Researcher: The target is an NAD(P)H-binding protein from the Terrabacteria group.

Target sequence: MKKEAEVVLTRSGLDWVILRPSLLTDDAETGLVALGPAELHGRISRGDVAATLAHILHEPRIGRQILELNEGNTRIDAAVSRALVEAGQVEHGTTHP

Starting antibody Fv, numbered sequentially along its heavy (H:) and light (L:) chains: VH: QVQLLESGAELARPGASVKLSCKASGYNFTVKYIQWVRQRPGQGLEWIGAIFPHLGIERYSQKFKGKATLTADTSSSTASMQLSSLASEDSAVYYCARLEIDFDYWGQGTSVTVSS VL: DIQMTQSPSSLSASLGGKVTITCKANQDYSTYLAWYQHKPGKGPRLLIYYASNRASGISSRFSGSGSGRDYSFSISNLEPEDAATYYCLQTYLGLDTFGGGTKLEIK

Modelled complex:
């Protein structure tokens, strides 16, 4: 069973991200996720959602994406980097925070 | 500007432990993995492990389980690696790094010498 | 455990030439494969990520390709500053593994 939720991050009008976590759980955090545009049916810990949101907030290159978030096998930083690459956003911004 | 500043060279006896530190600046330390890599003299790079400071999640190469212990102190933005039961094989340069998919940052390296 | 077999372990090549280095994984782990350069007295440096994409600021003389278990890395129009040791890096399940390295000498 998938719980629908959205988290909207906005830094400016074109600098937004919508994050859609799967079923939220109180399971222990793993630091490993699946993040991407495809609809996911599964689960994710609240801690991993919070960590993913924090990472996206401090990644100025990402924007204008709706991303599904589930437990998975990819370190959070690598998952966000993949989202940048697949959206052609690697060259956005002037720093690599 | 992102910087990873490592602690100074270490000289230790076999069987001892040392703790290496890596002070991060120029970014939000808590939300990025810090990774550790070593190079023994005349050898290639070896990935040791990584820590995610926000969650305290540690990942280790199988070879380094029991040898390396990673910690992170978010109040000082400092990652640390303790190396235990040192042997001559542990003499190496140790790097902390951020090994992202599309970019990297490296510390300057810390030399550890284990001699009897 | 991830095992990456990198070959050759060393090679020597002439200025202006081209070299190709390979990494073979013990199974299909993903395309999260990178190539790094490491020069004596300097820290390592990312060249290629996601098997085939150049990192920012990396010359088009460097290229990568491959998928599944088999990956290649090439340097064309060799220059003296290309003398270095090169490594592949495979990422899977939150773990990284370097290949054994290839020492490139320029004659």
């Amino acid at each position: 069973m998938k719980k629908e939720a959205e988290v909207v991050l906005t830094r400016s009008g074109l600098d937004w991200v919508i994050l859609r976590p799967s079923l939220l759980t109180d399971d222990a955090e793993t630091g490993l996720v699946a993040l991407g545009p495809a609809e996911l049916h599964g689960r994710i810990s609240r801690g991993d959602v919070a960590a993913t949101l924090a990472h996206i907030l401090h990644e100025p290159r990402i924007g204008r994406q709706i991303l599904e978030l589930n437990e998975g096998n990819t370190r959070i930083d690598a998952a966000v980097s993949r989202a940048l690459v697949e959206a052609g956003q690697v060259e956005h911004g002037t720093t690599h925070p | 500007q992102v910087q990873l500043l490592e602690s100074g060279a270490e000289l230790a006896r076999p069987g001892a432990s040392v703790k290496l530190s890596c002070k991060a600046s120029g970014y939000n330390f808590t939300v990025k993995y810090i990774q550790w890599v070593r190079q023994r003299p005349g050898q290639g790079l070896e990935w040791i492990g990584a820590i995610f400071p926000h969650l305290g999640i540690e990942r280790y190469s199988q070879k380094f389980k029991g040898k390396a212990t990673l910690t992170a102190d978010t109040s000082s933005s400092t990652a640390s690696m303790q190396l235990s039961s040192l042997a001559s094989e542990d003499s190496a340069v140790y790097y902390c790094a951020r090994l992202e998919i599309d970019f990297d940052y490296w510390g300057q390296g810390t030399s550890v010498t284990v001699s009897s | 455990d991830i095992q990456m077999t990198q070959s050759p372990s060393s090679l020597s090549a002439s200025l202006g030439g081209k070299v190709t280095i390979t990494c073979k994984a013990n199974q299909d782990y993903s395309t999260y494969l990178a190539w790094y350069q490491h020069k004596p007295g300097k820290g390592p440096r990312l060249l290629i990520y996601y098997a085939s994409n150049r990192a920012s600021g990396i010359s088009s003389r460097f290229s990568g390709s491959g998928s599944g278990r088999d990956y290649s890395f090439s340097i064309s129009n060799l220059e003296p500053e290309d003398a270095a040791t090169y490594y592949c890096l495979q990422t899977y399940l939150g773990l990284d593994t370097f290949g054994g390295g290839t020492k490139l000498e320029i004659k």

Modeller: Every structure, and every gain, loss or tie, is a computational estimate rather than a measurement.

Researcher: Is this binder improved by H:Val31Lys?

Modeller: It appears not; predicted binding worsens sharply. In CDR-H1, the valine rests against Ala54 and His58 of a target helix, while its backbone hydrogen-bonds to target His55. The lysine mutant cannot be placed reliably, perhaps because a long, charged side chain fits badly where a compact, nonpolar one sat.

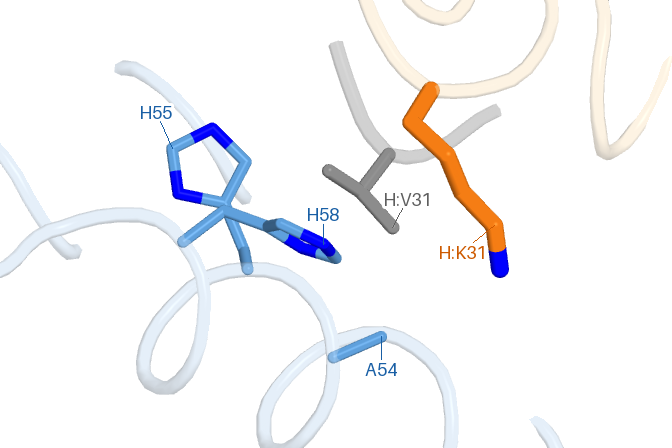
H:Val31Lys by target Ala54, His55 and His58, with the old side chain gray, the new one orange and target residues blue. These views use one predicted model apiece and draw its polar contacts as dashes; the discussion ignores those that don't recur across predictions.

Researcher: Is H:Tyr105Gly likely to hurt the interaction?

Modeller: Yes, it likely hurts a great deal. This CDR-H3 tyrosine lies against target His96 and hydrogen-bonds to its backbone. Glycine has no side chain for either job, which may be why no dependable binding arrangement emerges.

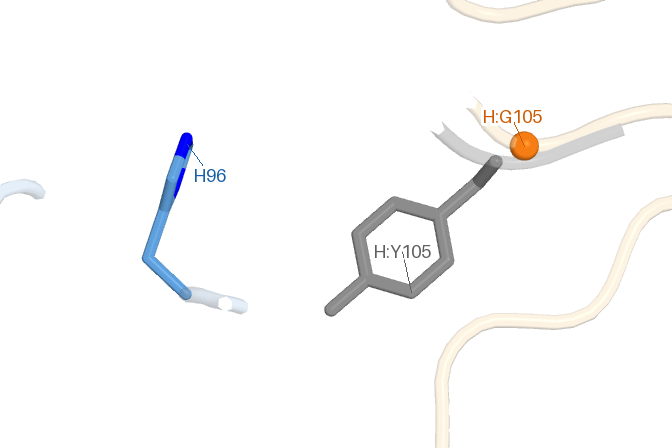
H:Tyr105Gly beside target His96.

Researcher: Does L:Tyr50Val give stronger binding than the incumbent, the best design so far?

Modeller: No, modelled binding is far weaker. The CDR-L2 tyrosine hydrogen-bonds to target Arg82 and covers both it and Val85. Valine may be too short to reach that helix, though the mutant's position is too uncertain to tell.

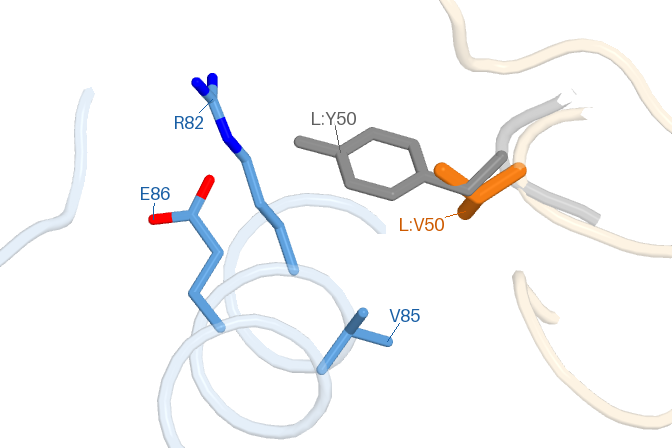
L:Tyr50Val near target Arg82, Val85 and Glu86.

Researcher: Is L:Tyr49Phe an improvement?

Modeller: It appears not; predicted binding drops steeply, and the docking becomes unreliable. This framework tyrosine leans on target Val85, which phenylalanine should also manage. Only a hydroxyl is removed, and the contacts don't explain the loss.

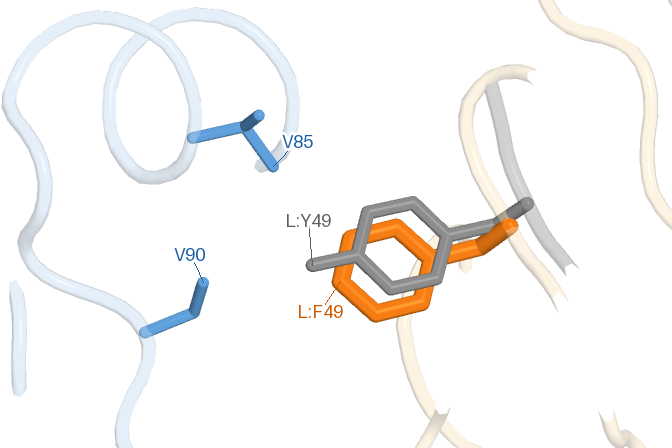
L:Tyr49Phe near target Val85 and Val90.

Researcher: Would H:Asn28Asp harm the interaction?

Modeller: Yes, the prediction is much worse, with no settled complex. The CDR-H1 asparagine touches and hydrogen-bonds to target His58. Aspartate is similar in shape but charged and unable to donate a hydrogen bond, so the site may need a neutral amide.

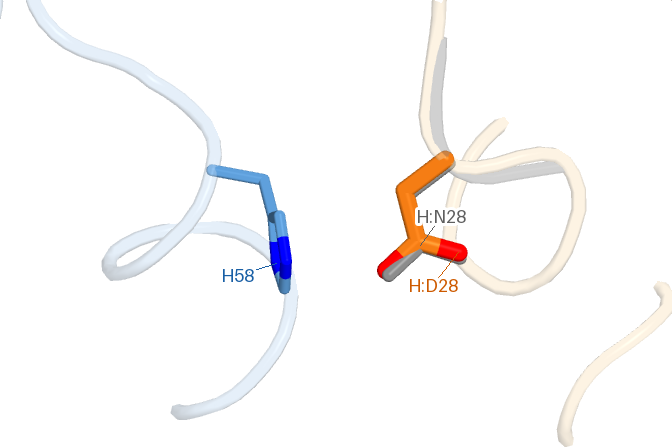
H:Asn28Asp beside target His58.

Researcher: Does H:Leu55Arg strengthen binding?

Modeller: No, computed binding weakens. The CDR-H2 leucine nestles against target Glu29 and Ala51. Arginine might in principle pair with the glutamate, but no trustworthy pose supports that. Nonpolar contact seems to matter more here.

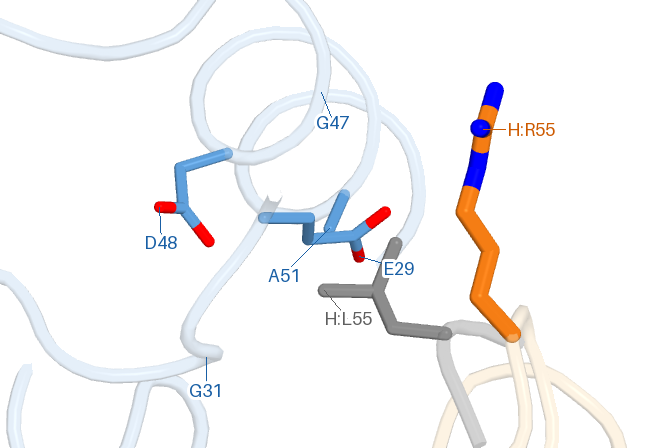
H:Leu55Arg among target Glu29, Gly31, Gly47, Asp48 and Ala51.

Researcher: Is the binder improved by H:Tyr105Thr?

Modeller: It appears not; predicted binding falls heavily, and placement is again uncertain. Threonine keeps a hydroxyl, but on a much shorter side chain. Together with the glycine mutant, this suggests that engaging target His96 takes tyrosine's ring or reach.

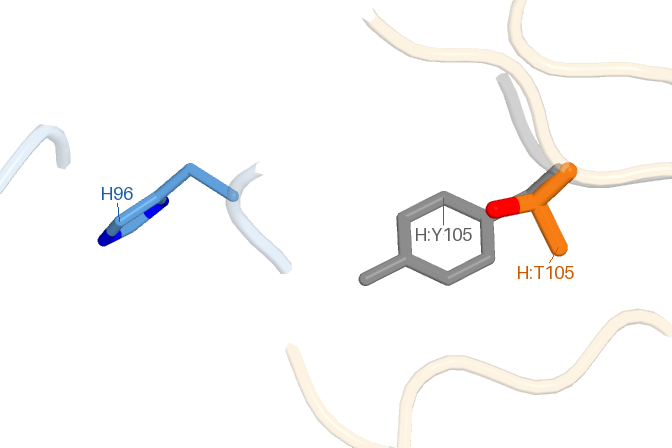
H:Tyr105Thr beside target His96.

Researcher: Is H:Arg59Ser likely to hurt?

Modeller: No, the interaction probably stays about the same. The CDR-H2 arginine only grazes target Leu32, and serine makes no lasting contact. Elsewhere, H:Ile57 picks up target Gly31 and H:Ile101 trades Ala78 for Val85, while L:Tyr49 loses its packing on Val85 and L:Tyr50 its packing on Arg82. These shifts may cancel out, and the starting design remains the incumbent.

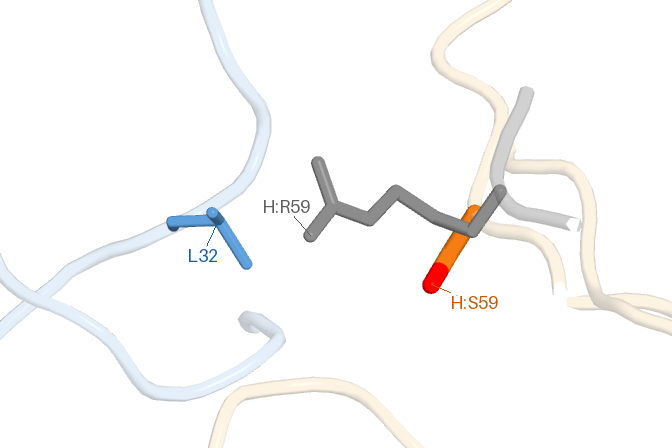
H:Arg59Ser near target Leu32.

Researcher: Does H:Tyr33Glu bind more strongly than the incumbent?

Modeller: No, it is predicted to bind far more weakly, with no convincing pose. The CDR-H1 tyrosine packs against target Arg75 and Asp77 and hydrogen-bonds to the backbone of Gly31. Glutamate gives up the ring and the donor, and Asp77, already close to H:Glu100, may repel it.

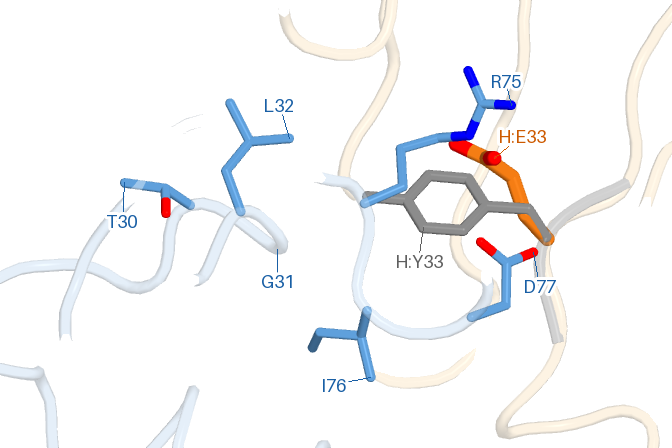
H:Tyr33Glu laid onto the earlier design's pose, near target Gly31, Arg75, Ile76 and Asp77.

Researcher: Is H:Ile57Arg an improvement?

Modeller: It appears not; modelled binding worsens. The CDR-H2 isoleucine sits against Thr30 in a target loop. The mutant's placement is doubtful, but a long, charged side chain plausibly fits there less well than a compact, branched one.

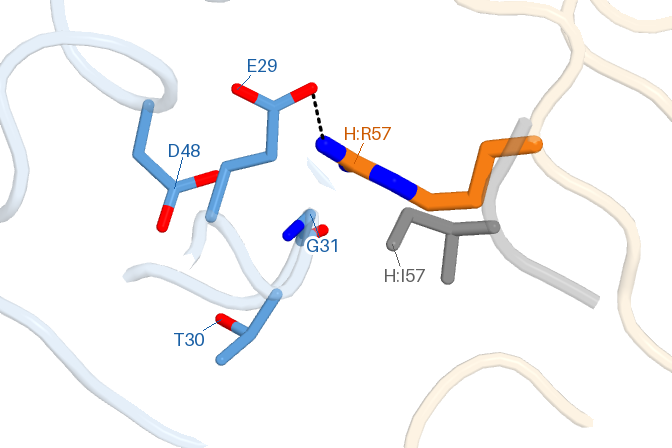
H:Ile57Arg near target Glu29, Thr30, Gly31 and Asp48.

Researcher: Would L:Leu95Val damage the interaction?

Modeller: No, predicted binding is essentially unchanged. Either residue at this CDR-L3 position merely brushes target Arg75, so there seems little to lose. H:Arg59 gains a hydrogen bond to the backbone of target Thr30, without evident benefit. The incumbent stays.

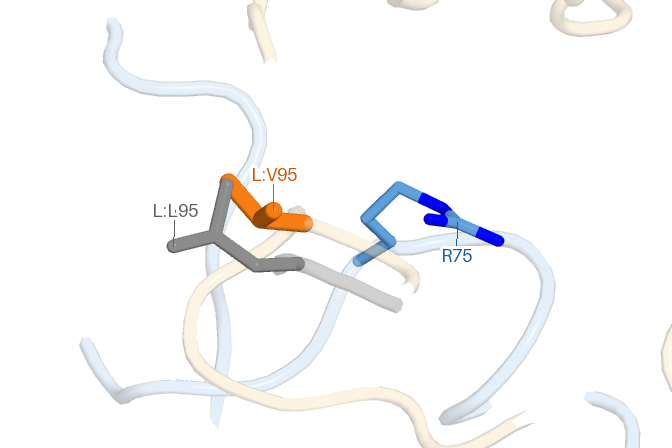
L:Leu95Val near target Arg75.

Researcher: Does L:Asp96Glu bring stronger binding?

Modeller: Yes, stronger binding is predicted, and this mutant becomes the incumbent. Both acids form a salt bridge from CDR-L3 to target Arg75, and glutamate's extra methylene may allow better geometry. L:Tyr49 loses contact with target Val85. H:Arg59 gains the bond to Thr30, but that also appeared in the previous, neutral mutant, so it is unlikely to explain the gain alone.

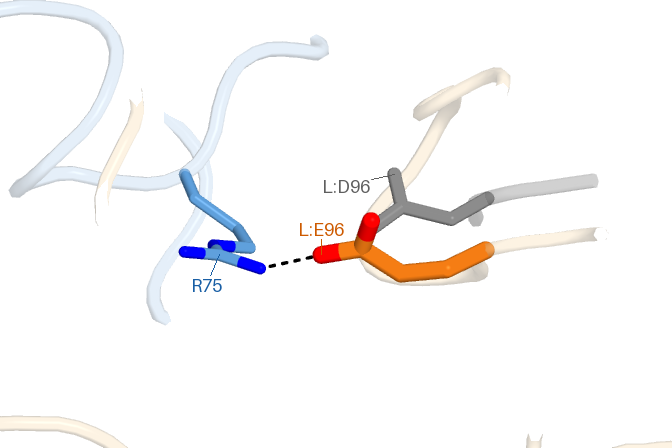
L:Asp96Glu beside target Arg75.

Researcher: Is the new incumbent improved by H:Ile57Phe?

Modeller: It appears not; computed binding worsens greatly, and the complex is poorly defined. Phenylalanine is nonpolar like isoleucine, so hydrophobicity alone seems insufficient against target Thr30. As arginine also fares worse, the spot probably has little room for larger side chains.

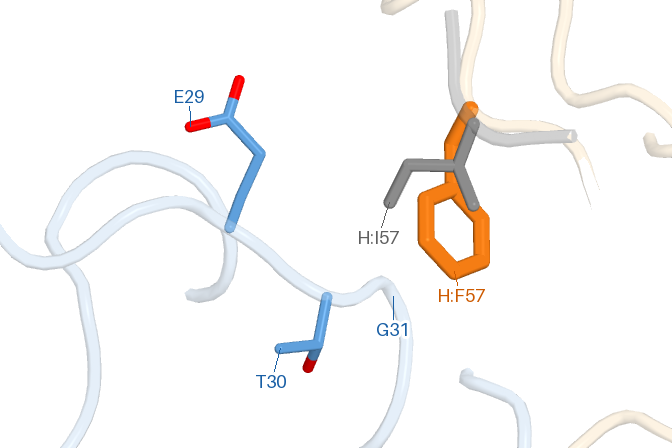
H:Ile57Phe laid onto the earlier design's pose, near target Glu29, Thr30 and Gly31.

Researcher: Is L:Tyr50Ile likely to hurt?

Modeller: No, it should actually help, and it joins L:Asp96Glu in the incumbent. Isoleucine keeps the packing on target Arg82 but gives up tyrosine's hydrogen bond and its contact with Val85. Meanwhile L:Thr31 and L:Tyr32 gain hydrogen bonds to Arg82, and L:Tyr32 also bonds to the backbone of target Ala78. Isoleucine may leave room for these neighbours while reaching further than valine. The valine mutant lacks L:Asp96Glu, however, so length may not be the whole difference.

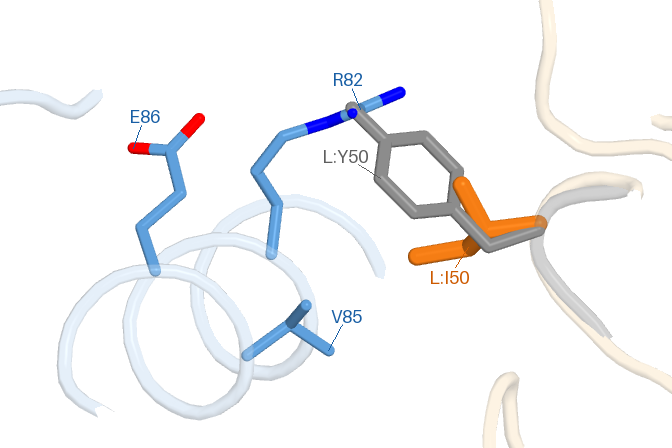
L:Tyr50Ile near target Arg82, Val85 and Glu86.

Researcher: Does L:Tyr32Leu bind more strongly than the incumbent?

Modeller: No, predicted binding roughly matches it, so the mutation is not kept. The CDR-L1 tyrosine packs against target Thr74, Ala78 and Arg82, with hydrogen bonds to Arg82 and the Ala78 backbone. Leucine retains only the packing on Arg82, and L:Thr31 and L:Ile50 lose their hold on that arginine too. The contacts don't explain why this costs so little, and they caution against crediting those hydrogen bonds for the previous gain.

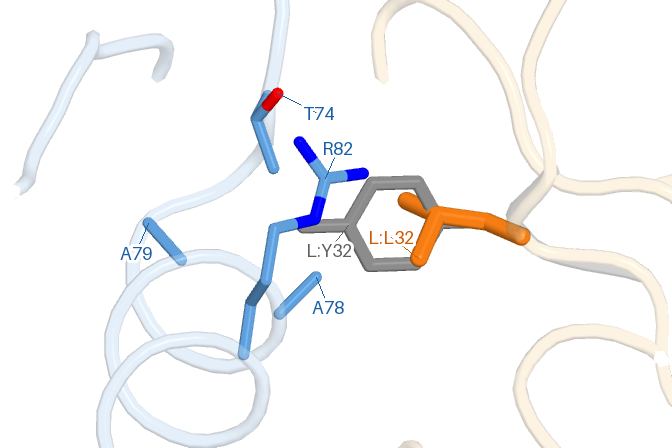
L:Tyr32Leu near target Thr74, Ala78, Ala79 and Arg82.

Researcher: Which design is best overall?

Modeller: The one carrying L:Tyr50Ile/L:Asp96Glu. It is predicted to bind far better than the starting design, with moderate confidence in the modelled interface.

Final sequence: VH: QVQLLESGAELARPGASVKLSCKASGYNFTVKYIQWVRQRPGQGLEWIGAIFPHLGIERYSQKFKGKATLTADTSSSTASMQLSSLASEDSAVYYCARLEIDFDYWGQGTSVTVSS VL: DIQMTQSPSSLSASLGGKVTITCKANQDYSTYLAWYQHKPGKGPRLLIYIASNRASGISSRFSGSGSGRDYSFSISNLEPEDAATYYCLQTYLGLETFGGGTKLEIK

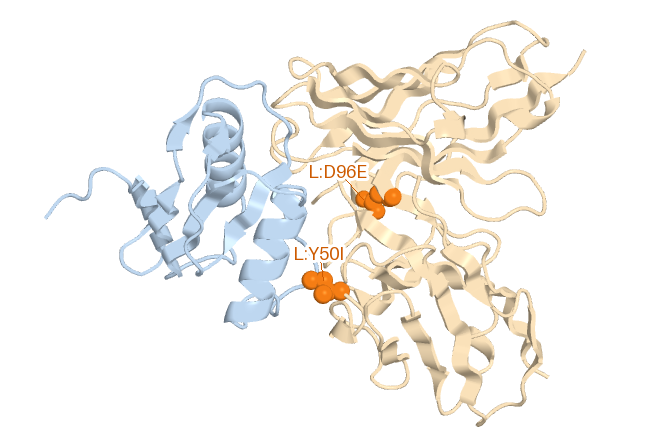
The final complex, with the target pale blue, the binder pale orange and the side chains that differ from the start as orange spheres.

Researcher: What does this target want from a binder?

Modeller: In the light chain, the predictions favor an acid at L:96 facing target Arg75, with glutamate ahead of aspartate. Alongside that glutamate, they favor isoleucine at L:50 against target Arg82. Tyrosine is preferred at L:49, near target Val85, for unclear reasons.

In the heavy chain, they favor tyrosines at H:33, over target Arg75 and Asp77, and at H:105, against His96. They also favor a neutral amide at H:28 for target His58, and aliphatic side chains at H:31, H:55 and H:57, facing the helix bearing Ala51 and Ala54 and the loop around Thr30. The final model also has H:Asp102 paired with target Arg61, and H:Lys32 and H:Arg98 bonded to the Pro97 backbone, though no mutant probes their importance.

The predictions argue against lysine or arginine at those aliphatic positions, acids at H:28 or H:33, extra bulk at H:57, small residues at H:105 and, at least in the starting design, valine at L:50. H:59, L:95 and L:32 each tolerate the substitution tried, with no predicted gain.